Editing a nanobody against a helix-turn-helix DNA binding domain protein

The target was a helix-turn-helix DNA binding domain protein, or possibly one domain of it: MSERNKAMYLSRGQVAERLGVQQGALSNYKLPEPDAIIGPLNADGTVPRGTTRGWLPETIDEWHARRPGHGGRPRKHTS

The starting nanobody, numbered sequentially like the target, was: QVQLQESGGGLVQAGGSLRLSCAASGNTYSIRYMGWYRQAPGKEREFVAAIMSGGNTYYADSVKGRFTISRDNAKNTVYLQMNSLKPEDTAVYYCASSFGKYWGQGTQVTVSS

All structures and effects described here were computed, and none was measured by experiment.

The first step was S53->D in CDR2, where the serine hydrogen-bonded to target D35. In this variant, the predicted bond with the target was far weaker than in the parent, the best design so far. No reliable pose emerged, probably because the new carboxylate and D35 repelled each other.

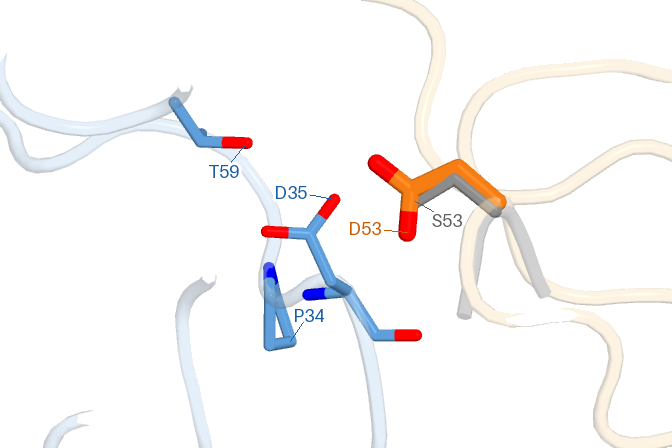
S53->D laid onto the parent's pose near target P34, D35 and T59, with the old side chain gray, the new one orange and target residues blue. These views use one predicted model apiece and draw its polar contacts as dashes; the description keeps to bonds found in a majority of the models.

The edit M52->K replaced a CDR2 methionine that lay against target P34, D35 and A36. The binder was now expected to bind much less readily, and it could not be placed with confidence. Despite the nearby acid, this spot seemed to suit a nonpolar chain better than a charged amine.

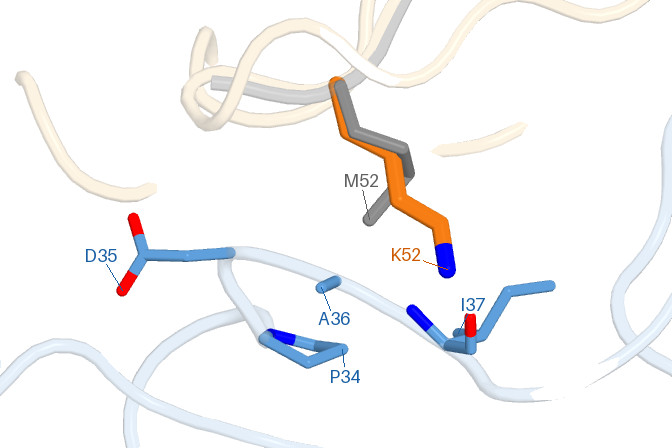
M52->K laid onto the parent's pose, with target P34, D35, A36 and I37.

Next came A50->D, at a CDR2 alanine that only grazed target L41. Modelled binding was greatly diminished, with no dependable pose. A charge beside leucine may have been costly to shield from water.

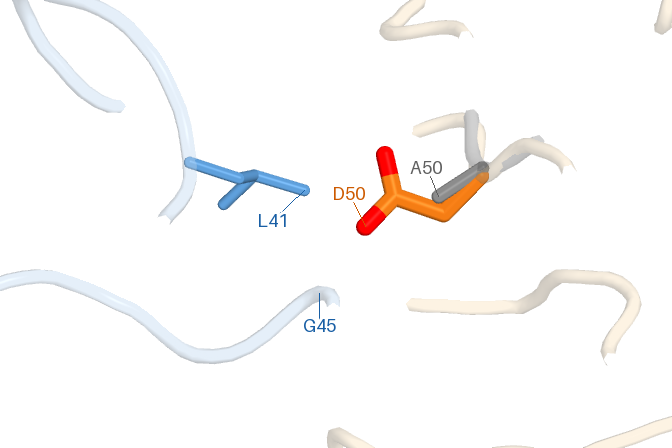
A50->D laid onto the parent's pose, with target L41 and G45.

In CDR1, I31->N changed a residue in marginal contact with target E33. Predicted recognition of the target was better, and this variant became the parent. The asparagine touched E33 just as lightly, while binder Y29 gained packing against target W63. The benefit may have been indirect, since the contacts at position 31 did not explain it.

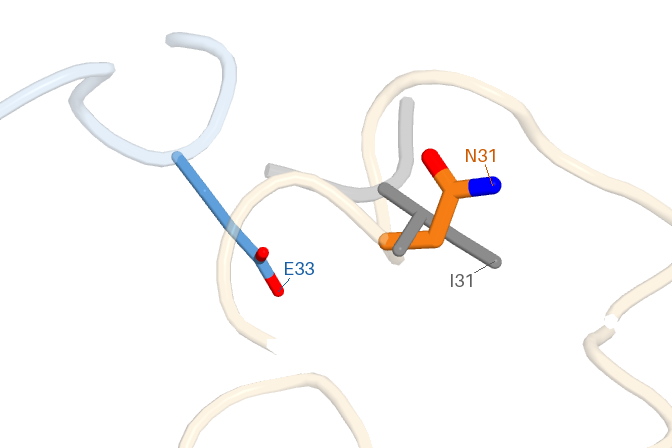
I31->N beside target E33.

The edit S98->D altered a CDR3 serine that hydrogen-bonded to target E33. The computed interaction was far weaker than in the parent. No convincing pose was found, and repulsion between the two acids was the likely cause.

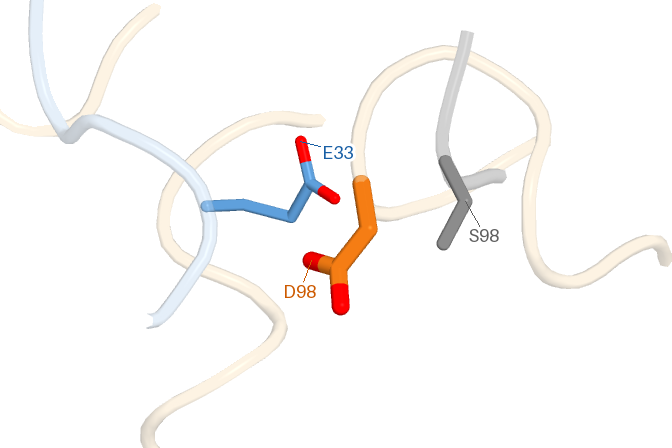
S98->D beside target E33.

G54->E added a side chain to a CDR2 glycine whose backbone hydrogen-bonded to target Y9 and to the backbone of target D35. The variant was predicted to bind much less readily and had no settled pose. Either bulk or negative charge could have disturbed this close approach.

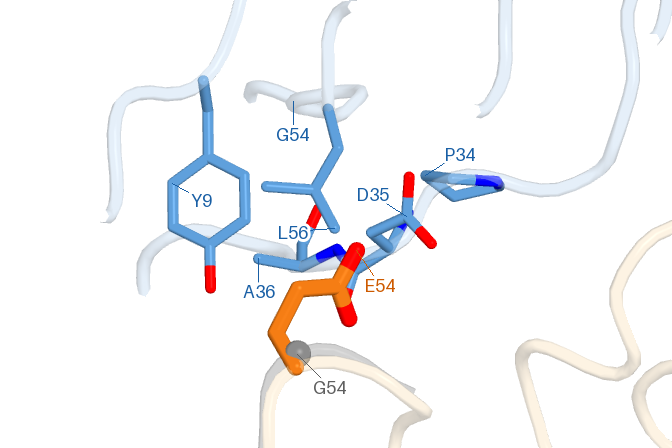
G54->E laid onto the parent's pose, with target Y9, P34, D35, A36, G54 and L56.

G54->L put an uncharged side chain on the same backbone-bonded glycine. Predicted binding was sharply diminished, again without a credible pose. Charge alone therefore could not explain both results. The position probably needed glycine's small size or its freedom of backbone conformation.

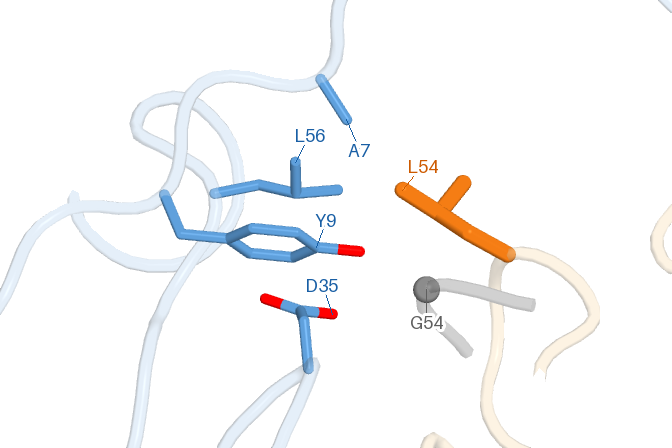
G54->L with target A7, Y9, D35 and L56.

S98->G removed the hydroxyl that bonded to target E33. Modelled recognition was better, and the edit joined I31->N in the parent. The glycine hardly touched E33, but binder Y29 gained a backbone-to-backbone hydrogen bond with that residue and binder F99 packed against it, while binder M52 lost a contact with target I37. The serine's bond was evidently dispensable, and removing the side chain may have let the loops settle around E33.

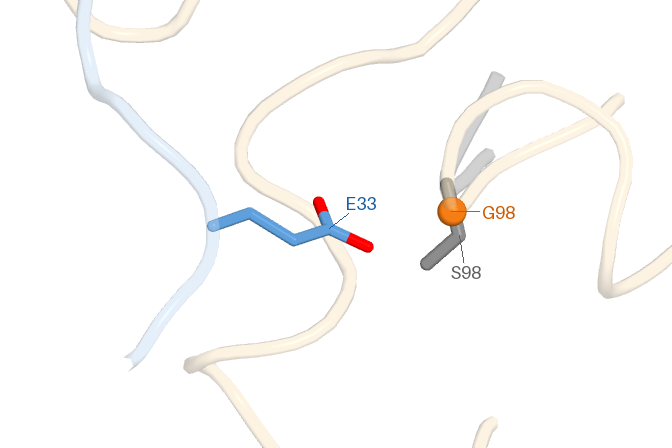
S98->G beside target E33.

The edit S30->R lengthened a CDR1 residue that only brushed target E33. The predicted bond was about as strong as in the parent, which was retained. The arginine lay against E33 and hydrogen-bonded to the backbone of target K30 and L31. Binder M52 regained target I37, and the backbone of binder G98 bonded to E33. These additions brought no clear gain, perhaps because ordering a flexible arginine carried its own cost.

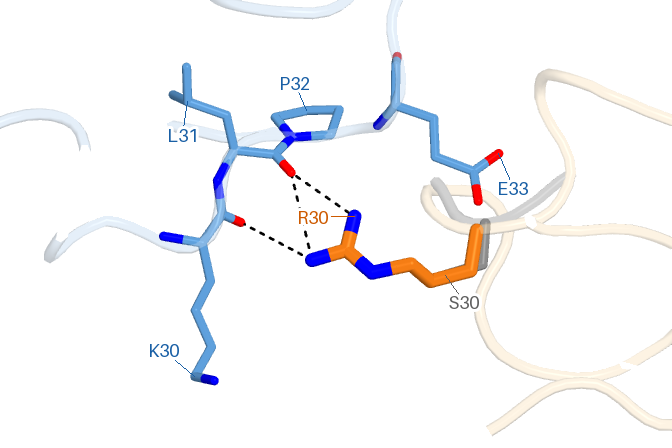
S30->R with target K30, L31, P32 and E33.

R32->M replaced a CDR1 arginine that formed a salt bridge with target D35, hydrogen-bonded to target T59, and met target E33 through both packing and a backbone hydrogen bond. The binder was now expected to bind far less readily, and no trustworthy pose remained. Methionine offered a long chain, but it presumably could not stand in for the charged, hydrogen-bonding tip.

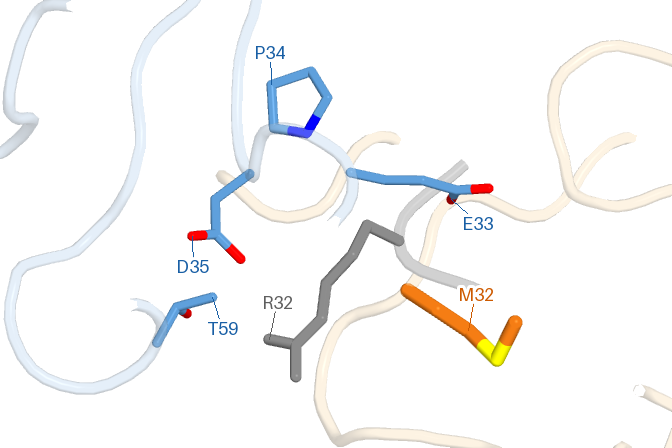
R32->M laid onto the parent's pose, with target E33, P34, D35 and T59.

Y29->E changed a CDR1 tyrosine that rested on target P32, W63 and R66, hydrogen-bonded to the backbone of W63, and paired its own backbone with that of target E33. Computed binding was greatly diminished. The glutamate made only a salt bridge with R66. Binder R32 gained packing on target P34, but binder Y33 lost its backbone bond to E33. One ion pair was apparently a poor exchange for the broad contact of a ring.

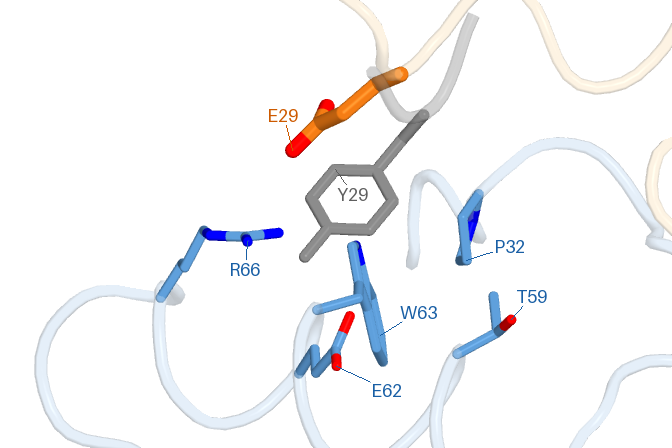
Y29->E with target P32, T59, E62, W63 and R66.

In CDR3, F99->H replaced a phenylalanine nestled against target E33, P34 and V47. Predicted recognition was much poorer, and the pose became uncertain. The smaller, more polar ring probably matched the proline and valine less well.

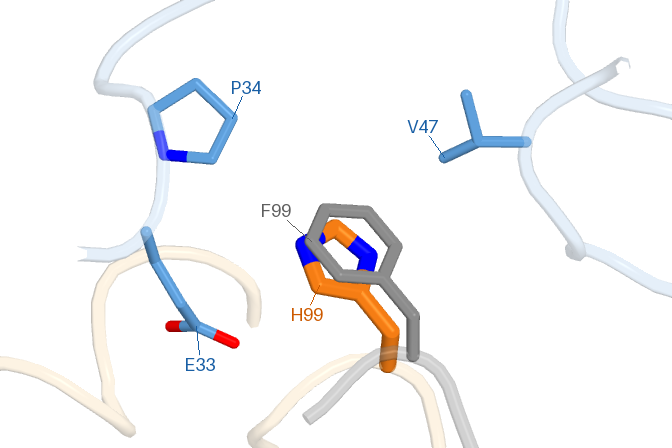
F99->H with target E33, P34 and V47.

S53->Y returned to the serine that hydrogen-bonded to target D35. The modelled bond with the target was stronger than in the parent, and the edit was carried forward with I31->N and S98->G. The tyrosine packed against target D35 and L56, and binder Y29 gained contact with target T59. Unlike aspartate, a neutral ring could apparently cover more surface here without repelling D35.

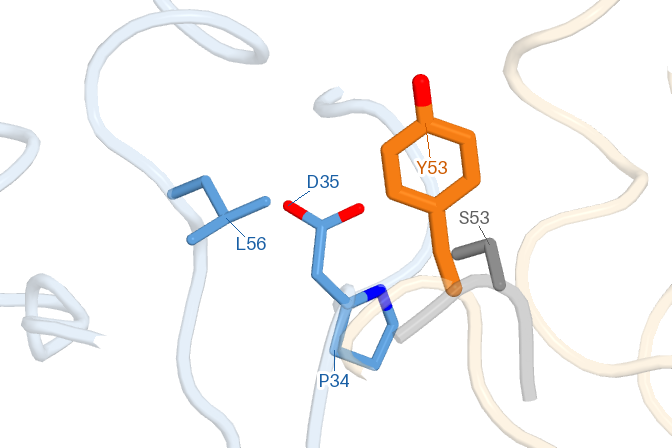
S53->Y with target P34, D35 and L56.

F99->V put a small branched side chain in place of the ring that contacted target E33, P34 and V47. The variant was predicted to bind much less readily. The valine touched target T46 and lost all three earlier contacts. Together with the histidine result, this suggested that the site needed both size and nonpolar character.

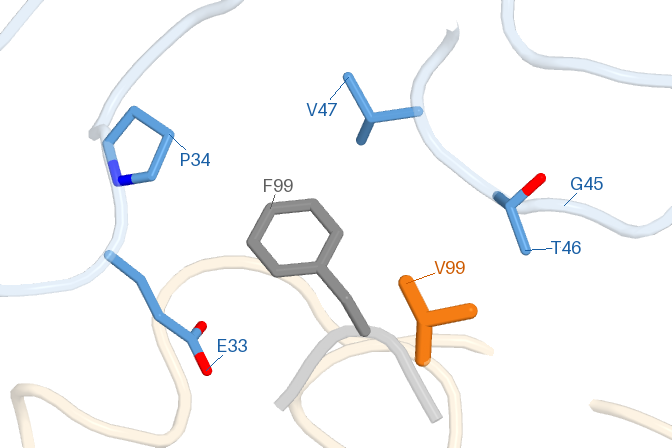
F99->V with target E33, P34, G45, T46 and V47.

R32->M was then made in the parent carrying Y53, where the arginine still engaged target E33, D35 and T59. Predicted binding was heavily diminished, and again no firm pose was obtained. The added packing at position 53 evidently did not compensate for the lost salt bridge and side-chain hydrogen bond.

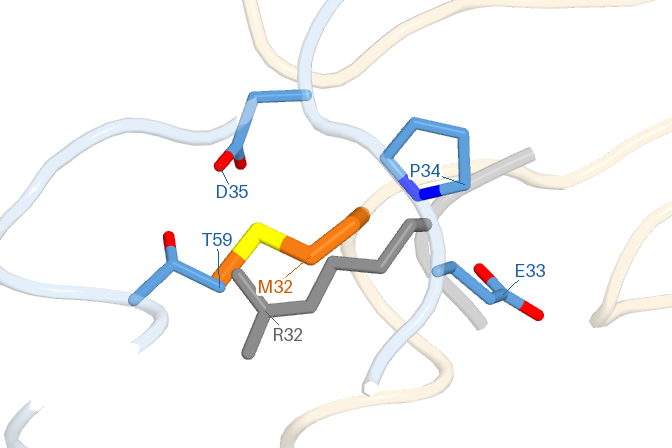
R32->M with target E33, P34, D35 and T59.

Y29->F removed the hydroxyl from a tyrosine that now packed against target P32, T59 and W63 and hydrogen-bonded to the backbones of target E33 and W63. Computed recognition was essentially intact, and the parent was kept. The phenylalanine lost the bond to W63 but kept the packing and the backbone pairing with E33, and it also reached target E62 and R66. Set beside the glutamate result, this implied that the ring mattered more than the hydroxyl.

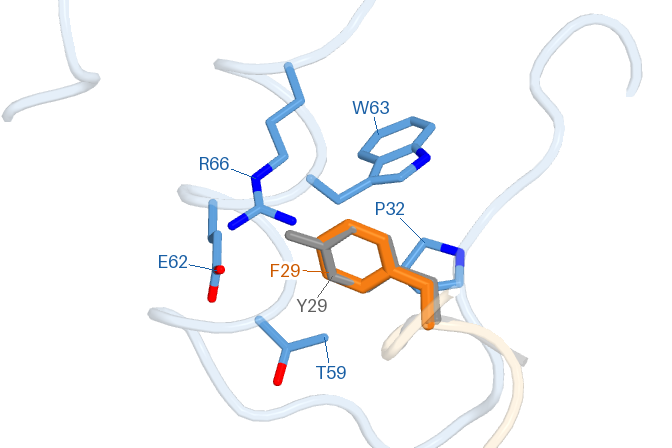
Y29->F with target P32, T59, E62, W63 and R66.

The best design overall carried I31->N, S53->Y and S98->G. It was predicted to bind far better than the starting nanobody, with moderate confidence in the modelled interface. Its sequence was: QVQLQESGGGLVQAGGSLRLSCAASGNTYSNRYMGWYRQAPGKEREFVAAIMYGGNTYYADSVKGRFTISRDNAKNTVYLQMNSLKPEDTAVYYCASGFGKYWGQGTQVTVSS

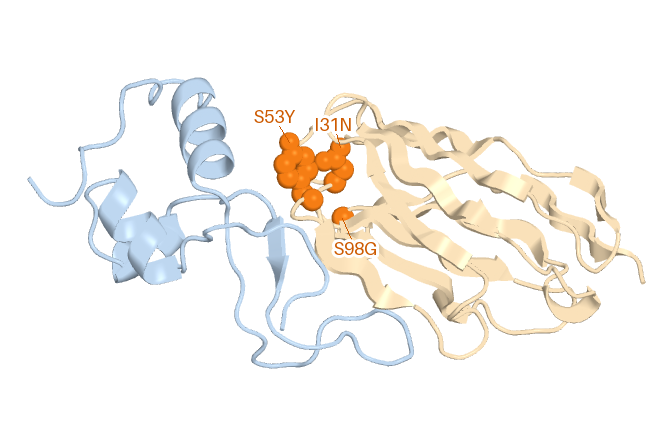
The whole final complex, with the target pale blue, the binder pale orange and the side chains that differ from the start as orange spheres.

The predictions favored a binder built around the target's stretch from P32 to I37. In CDR1, they called for arginine at position 32 to engage target D35 and T59, and for tyrosine or phenylalanine at 29 to cover target P32, T59 and W63. In CDR2, they favored nonpolar methionine at 52 against target D35 and A36, tyrosine at 53 reaching target L56, and glycine at 54 for backbone bonds to target Y9 and D35. In CDR3, they favored phenylalanine at 99 against target E33, P34 and V47, with glycine before it. Asparagine was preferred to isoleucine at 31, for unclear reasons. Binder Y33, F47 and Y58 completed the modelled interface along target I37, L41, D44 and G45, but were never varied.

The predictions disfavored acids at binder positions 53 and 98, beside target D35 and E33, and charges at the nonpolar contacts of positions 29, 50 and 52. They also argued against adding bulk at 54, removing the arginine at 32, or making residue 99 smaller or more polar.